Client: The target is the thiamine biosynthesis protein ThiS from Thermodesulfobacteriota.

Target sequence: MVIVNFRLSEIGRVVISLNDPEKWETLVQRCAARSAIELGTILAVRRGRLLQGDDLVADGDEIEVFPALSGG

Starting minibinder: EEFEKVDVNGGNVYRTKKYLFIFARERKEGRERVYLIVFNIENIEKEELPVPPGPSKEDMLRFAREALREVEEAEQ

This is the structural model for those sequences.
Amino acid sequence: MVIVNFRLSEIGRVVISLNDPEKWETLVQRCAARSAIELGTILAVRRGRLLQGDDLVADGDEIEVFPALSGG
Amino acid sequence: EEFEKVDVNGGNVYRTKKYLFIFARERKEGRERVYLIVFNIENIEKEELPVPPGPSKEDMLRFAREALREVEEAEQ
């Protein structure tokens, strides 16, 4: 199972099982589609490192997602 | 220790050797609050620190330096 923990958001914790590794950008879009809540710009962290859209996510991953303060 | 600005989706993210600094926003009840999230890359511990809203670039660096001092002192 993959755990996606949407911090500072009403979405909360989402648990997903994957058959095969999947790009983060694809997975997060599926999580957003399941909720009625707009994500906006986000930053994802896995094991203390930023997760990029092209990075693969697999069962066993735990990801923290934060609504970004954009701009500057 | 020097801060490196991390280029990610227009977000405000900074990094040192041991820590990742993320500026995040929470919208609740029509208000926006800003937090500085500090991850310890080595042990995956996290601090979430409220900061004043609408920070400038100079403010963000200042807040990150202050947070770095606090987390390093707490480790001693």

Consultant: Every structure and every shift in binding discussed here is a computational prediction, not a measurement.

Client: What do the binder changes p.Ile22Trp and p.Glu26His do in the first trial?

Consultant: The modelled interface deteriorates sharply. Binder Ile22 grazes target Leu43, Val45 and Leu50, while Glu26, also on the second strand, meets target Leu8. The variant cannot be placed reliably. Tryptophan may be too bulky here, but the two changes cannot be separated.

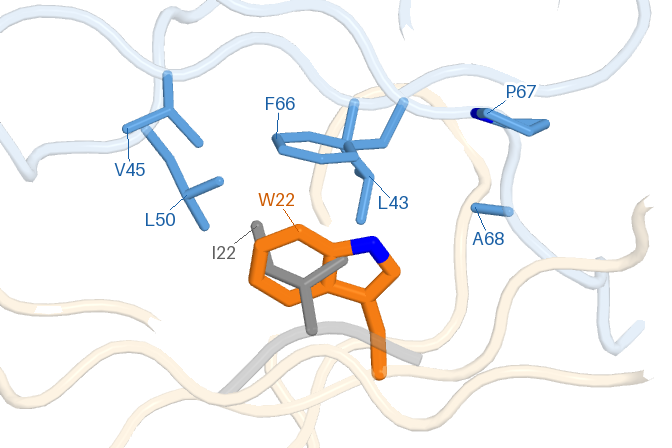
Binder change p.Ile22Trp, with the old side chain gray, the new one orange, and target residues including Leu43, Val45 and Phe66 blue. These views use one predicted model apiece and draw its polar contacts as dashes; the discussion ignores those that don't recur across predictions.

Client: What about p.Ala24Asn with p.Lys57Gln?

Consultant: That comes out far behind in the prediction, so the starting design remains the incumbent. Binder Ala24 rests against target Phe66, whereas Lys57, in the helix, has no steady partner. No dependable pose emerges, perhaps because a larger, polar side chain fits poorly beside that ring.

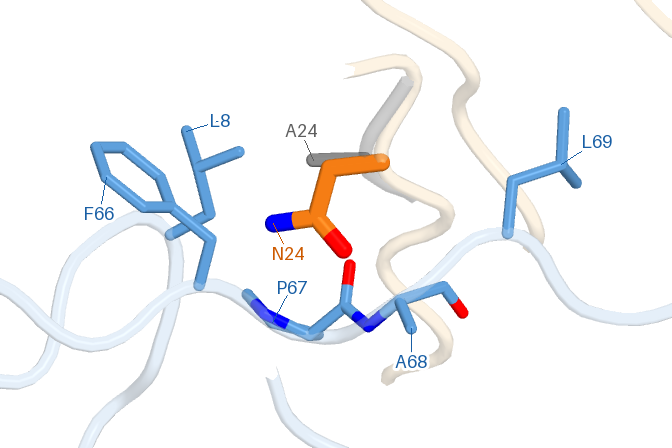
Binder change p.Ala24Asn, overlaid on the earlier pose near target Phe66 and Pro67.

Client: And p.Val8Ile, p.Phe39Tyr and p.Ile41Arg together?

Consultant: The modelled interface improves, making this the incumbent. Binder loop residue 8 still covers target Leu43 and Leu50, now with a larger hydrophobic side chain. On the third strand, Tyr39 keeps target Val45 and Phe66, reaches Gly48 and hydrogen-bonds to Glu64. Binder Arg41 brings a positive charge near target Arg49, a possible cost. The gain belongs to the three changes jointly.

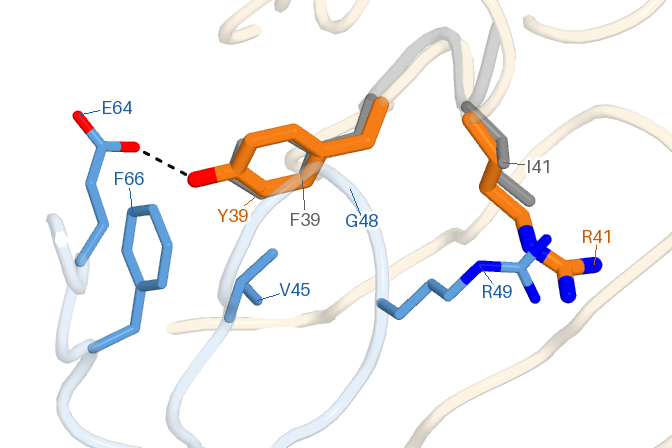
Binder changes p.Phe39Tyr and p.Ile41Arg with target Val45, Gly48, Arg49, Glu64 and Phe66.

Client: How does p.Tyr39Asn fare alone?

Consultant: It falls behind the incumbent in the prediction. Binder Asn39 only brushes target Val45 and Gly48, losing Phe66 and the hydrogen bond to Glu64. A short amide probably cannot cover the surface that the ring does.

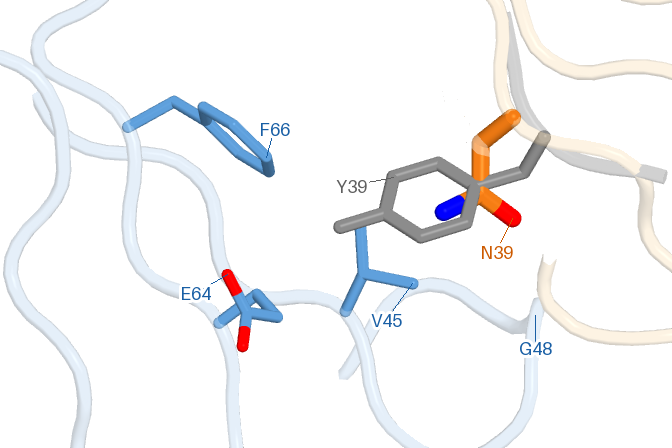
Binder change p.Tyr39Asn beside target Val45, Gly48, Glu64 and Phe66.

Client: What happens with p.Val13Ala and p.Ile44Gly?

Consultant: The pair comes out ahead in the prediction and is carried forward. Binder residue 13, on the first strand, largely withdraws from target Leu43, and residue 44, on the fourth, leaves target Arg47. Meanwhile binder Ile22 reaches target Phe66, Ala24 shifts from Phe66 to Pro67, and Arg41 hydrogen-bonds to the target's Gly48 backbone. Trimming side chains may let the sheet settle differently, although binder Tyr39 gives up its bond to Glu64.

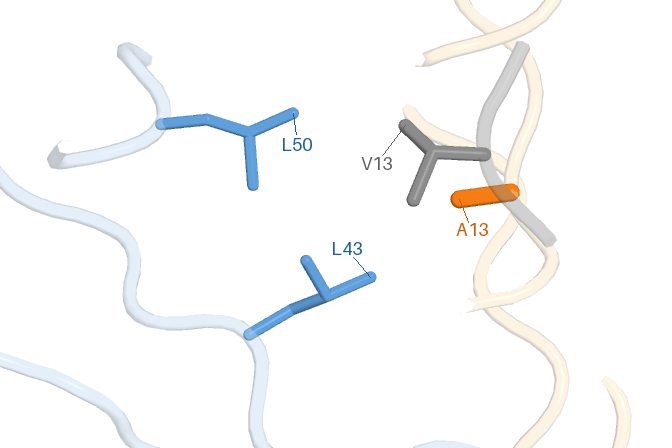
Binder change p.Val13Ala near target Leu43 and Leu50.

Client: Next are p.Asn9Gly, p.Lys46Pro and p.Pro55Ala.

Consultant: The modelled interface deteriorates. The binder loses Asn9's hydrogen bond to the target's Ile42 backbone, Lys46's salt bridge to target Glu64, and Pro55's contact with target Leu69. Proline also lacks a backbone NH and may disturb the fourth strand. Any of these could contribute.

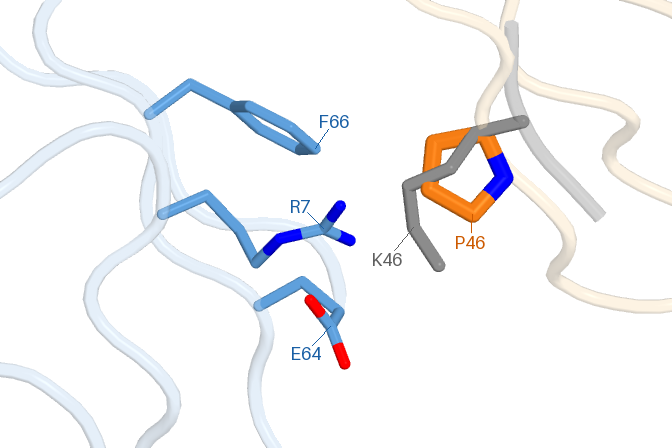
Binder change p.Lys46Pro with target Arg7, Glu64 and Phe66.

Client: What of p.Asn12Asp, p.Arg15Leu and p.Ile22Glu?

Consultant: They land far behind in the prediction, without a trustworthy pose. In the incumbent, binder Asn12 hydrogen-bonds to the target backbone at Leu69 and Gly71, Arg15 skims target Leu50, and Ile22 lies against target Phe66. Aspartate lacks asparagine's side-chain donor, and glutamate would put a charge on a hydrophobic patch; both are plausible causes.

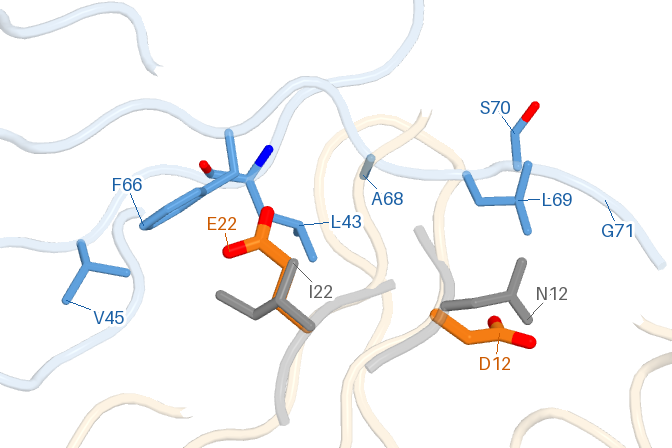
Binder changes p.Ile22Glu and p.Asn12Asp, overlaid on the earlier pose near target Leu43, Phe66, Leu69 and Gly71.

Client: And p.Tyr39Phe by itself?

Consultant: The modelled interface deteriorates greatly. Binder Phe39 keeps target Val45 and Gly48 and adds Phe66, while Ala24 moves off target Pro67 and Arg41 loses its backbone bond to Gly48. The hydroxyl appears to matter, but the contacts do not clearly say why, since the incumbent already lacks its bond to target Glu64.

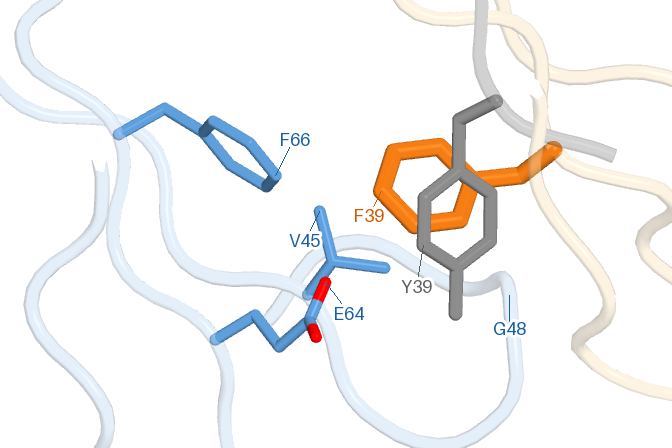
Binder change p.Tyr39Phe among target Val45, Gly48, Glu64 and Phe66.

Client: How about p.Ile8Tyr, p.Phe23Val and p.Ala24Lys?

Consultant: This trial ends far behind in the prediction, with no reliable placement. The original binder residues touch target Leu43 and Leu50, Leu69, and Pro67, respectively. Tyrosine and lysine may crowd the interface, while valine offers Leu69 less surface. Their separate effects are unknown.

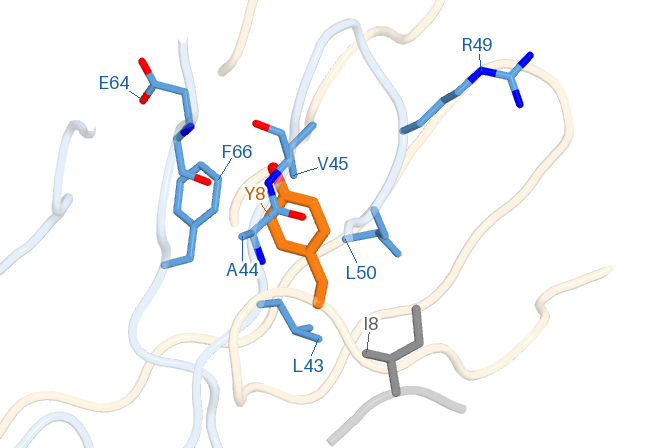
Binder change p.Ile8Tyr, overlaid on the earlier pose near target Leu43, Val45 and Leu50.

Client: What do p.Asn12Arg and p.Arg25Val give?

Consultant: The modelled interface deteriorates. Both binder positions keep their main-chain pairing, with target Leu69 and Pro67 respectively, and Val25 still touches Leu69. Arg12, however, loses asparagine's side-chain bonds to the backbone of target Leu69 and Gly71. That suggests a short amide suits the target's tail, though valine may share responsibility.

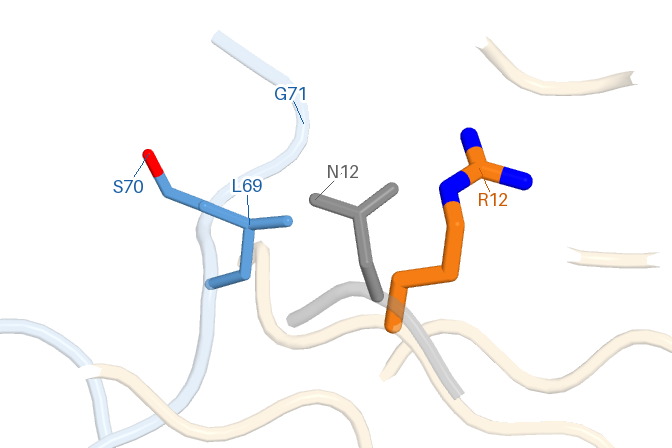
Binder change p.Asn12Arg beside target Leu69, Ser70 and Gly71.

Client: And p.Leu20Ala, p.Arg25Glu and p.Lys46Tyr?

Consultant: They come out behind in the prediction. Binder Ala20 no longer reaches target Val45 and Leu50, while Glu25 preserves its position's contacts. Binder Tyr46 hydrogen-bonds to target Arg7 but forfeits the salt bridge to Glu64, and binder Glu48 loses its bridge to Arg7. Lost hydrophobic cover and charge pairing may outweigh the new bond.

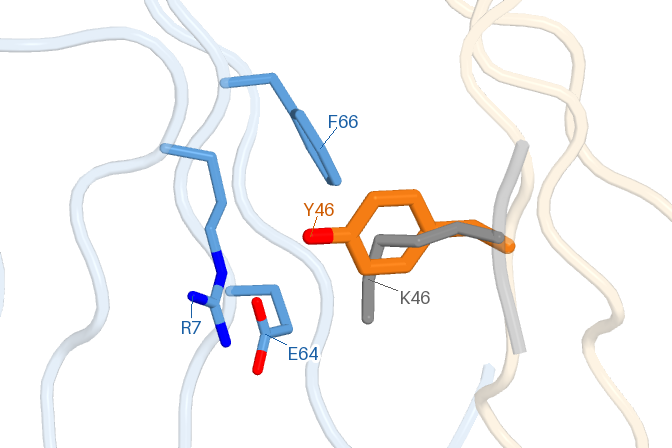
Binder change p.Lys46Tyr near target Arg7, Glu64 and Phe66.

Client: Where does p.Phe23Tyr with p.Arg41Glu stand?

Consultant: Behind the incumbent in the prediction. Binder Tyr23 holds target Leu69 as phenylalanine does. Binder Glu41 lies against target Arg49 but drops the backbone bond to Gly48, and binder Ile22 and Lys46 both leave target Phe66. An opposite charge near Arg49 is not enough in this pair, even with binder Tyr39 bonded to Glu64 again.

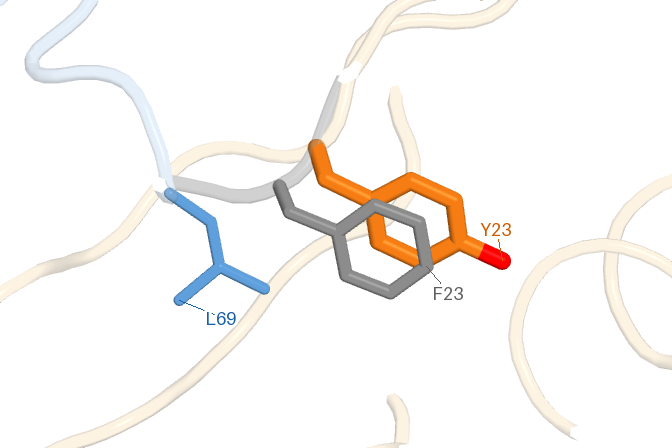
Binder change p.Phe23Tyr beside target Leu69.

Client: What does p.Gly11Ala do?

Consultant: The modelled interface improves, and this becomes the incumbent. Binder Gly11, in a loop, only skirts target Thr41, Leu43, Ala68 and Leu69. Alanine sets a methyl group against Leu43, which binder Ile22 now also reaches. The likely benefit is filling a small hydrophobic gap.

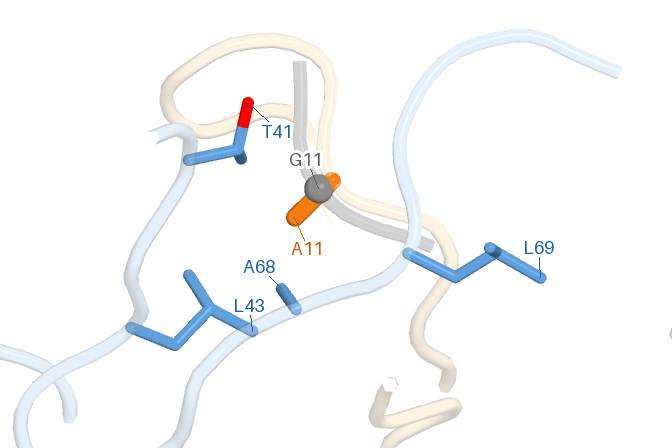
Binder change p.Gly11Ala among target Thr41, Leu43, Ala68 and Leu69.

Client: Then p.Tyr39Asp, p.Arg41Leu and p.Glu48Asp?

Consultant: That set falls behind in the prediction. Binder Asp39 scarcely reaches target Val45 and Phe66, and Leu41 touches target Gly48 without hydrogen-bonding to it. Binder Asp48 retains the salt bridge to target Arg7. Losing the ring is a likely cost, consistent with the earlier asparagine at 39.

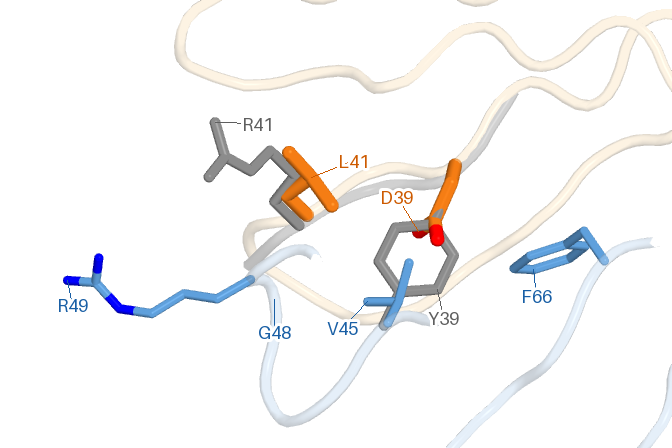
Binder changes p.Tyr39Asp and p.Arg41Leu with target Val45, Gly48, Arg49 and Phe66.

Client: How do p.Phe23Leu and p.Arg25Asp fare?

Consultant: The modelled interface deteriorates badly. Both binder residues still touch target Leu69 and keep their main-chain bonds, to Leu69 and Pro67 respectively, so the contacts leave this unexplained. Aspartate's low preference for strands and the missing aromatic ring are possibilities.

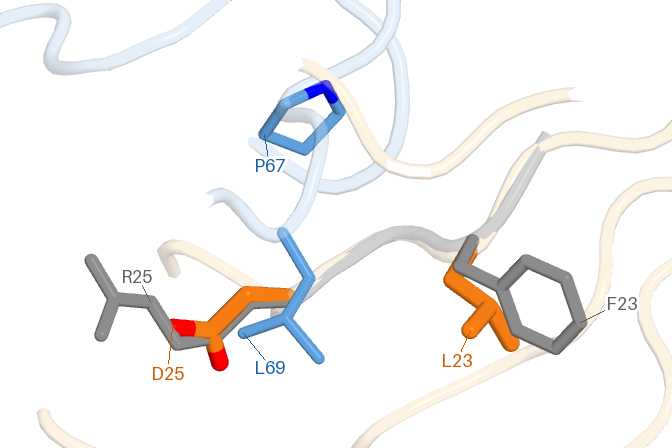
Binder changes p.Arg25Asp and p.Phe23Leu near target Pro67 and Leu69.

Client: What about the charge reversals p.Arg15Glu and p.Glu26Lys?

Consultant: They come out about level in the prediction, and the incumbent stays. Binder residue 15 still just brushes target Leu50, and residue 26 still leans on target Leu8. Neither forms a salt bridge with the target, which may explain the tolerance.

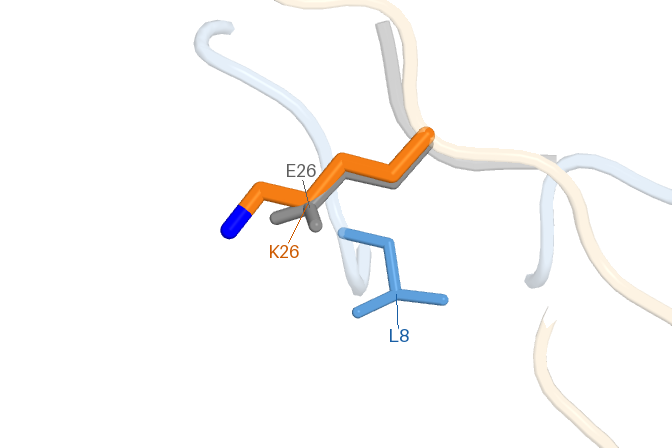
Binder change p.Glu26Lys beside target Leu8.

Client: And p.Ala11Val, p.Ile37Leu and p.Glu48Asn?

Consultant: Here the modelled interface deteriorates. Binder Val11 adds target Ala68 to its Leu43 contact, and Leu37 adds target Leu8 to Phe66. Neutral Asn48, though, loses the salt bridge to target Arg7, and binder Ala24 leaves target Pro67. Those losses, or crowding by valine, may outweigh the extra contact.

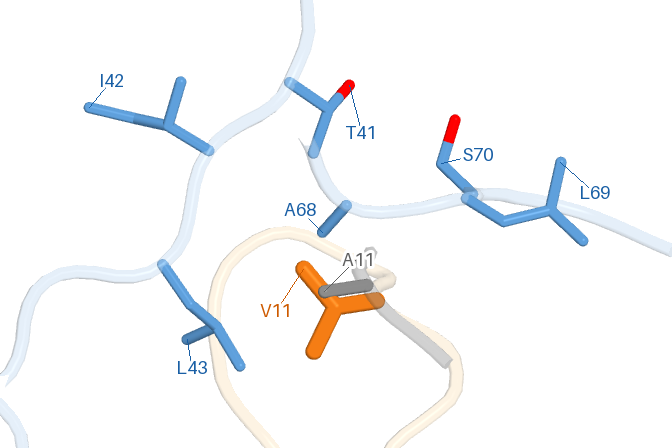
Binder change p.Ala11Val near target Thr41, Leu43, Ala68 and Leu69.

Client: What comes of p.Ile22Leu?

Consultant: It falls far behind in the prediction. Binder Leu22 still meets target Leu43 and Phe66, but Asn9 loses its bond to the target's Ile42 backbone and Ala24 loses target Pro67. Since the two side chains are isomers, shape is the likely issue: isoleucine branches nearer the backbone, which suits strands and may seat the sheet better.

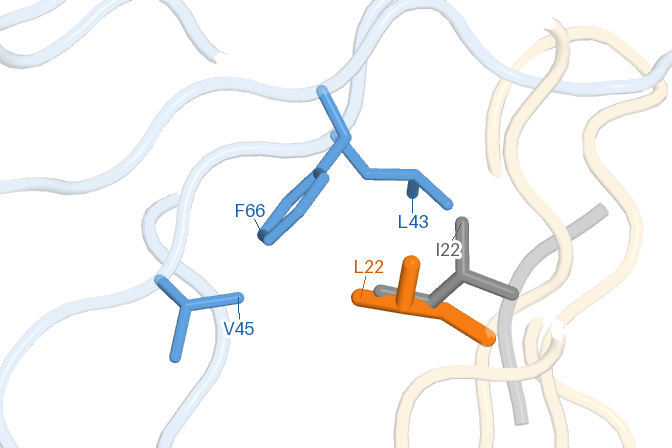
Binder change p.Ile22Leu among target Leu43, Val45 and Phe66.

Client: Which design is best overall?

Consultant: The incumbent carrying p.Val8Ile, p.Gly11Ala, p.Val13Ala, p.Phe39Tyr, p.Ile41Arg and p.Ile44Gly. It comes out far ahead of the start in the prediction, with a confidently modelled interface.

Its sequence: EEFEKVDINGANAYRTKKYLFIFARERKEGRERVYLIVYNRENGEKEELPVPPGPSKEDMLRFAREALREVEEAEQ

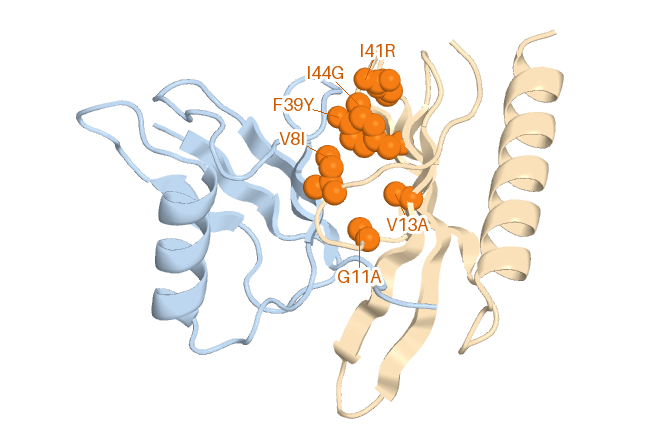
The whole final complex, with the target pale blue, the binder pale orange, and side chains that differ from the start as orange spheres.

Client: So what does this target want from a binder?

Consultant: The predictions favor closely fitted hydrophobic cover over target Leu43, Val45, Leu50 and Phe66, supplied by binder Ile8, Ala11, Leu20, Ile22, Ile37 and Tyr39. Single changes give the clearest evidence: alanine over glycine at 11, isoleucine over leucine at 22, and tyrosine over phenylalanine or asparagine at 39.

They also favor holding the target's tail through main-chain bonds from binder Asn12, Phe23 and Arg25 to target Leu69 and Pro67, reinforced by Asn12's amide. Grouped changes suggest, less firmly, small binder residues at 13, 24 and 44, an acid at 48 facing target Arg7, and keeping Arg41 and Lys46.

The predictions argue against bulk or charge at binder positions 22 and 24, and against replacing Phe23 or Arg25, though those changes never appear alone. Even a conservative swap deserves caution, because it can keep the same target neighbors and still fall far behind in predicted binding.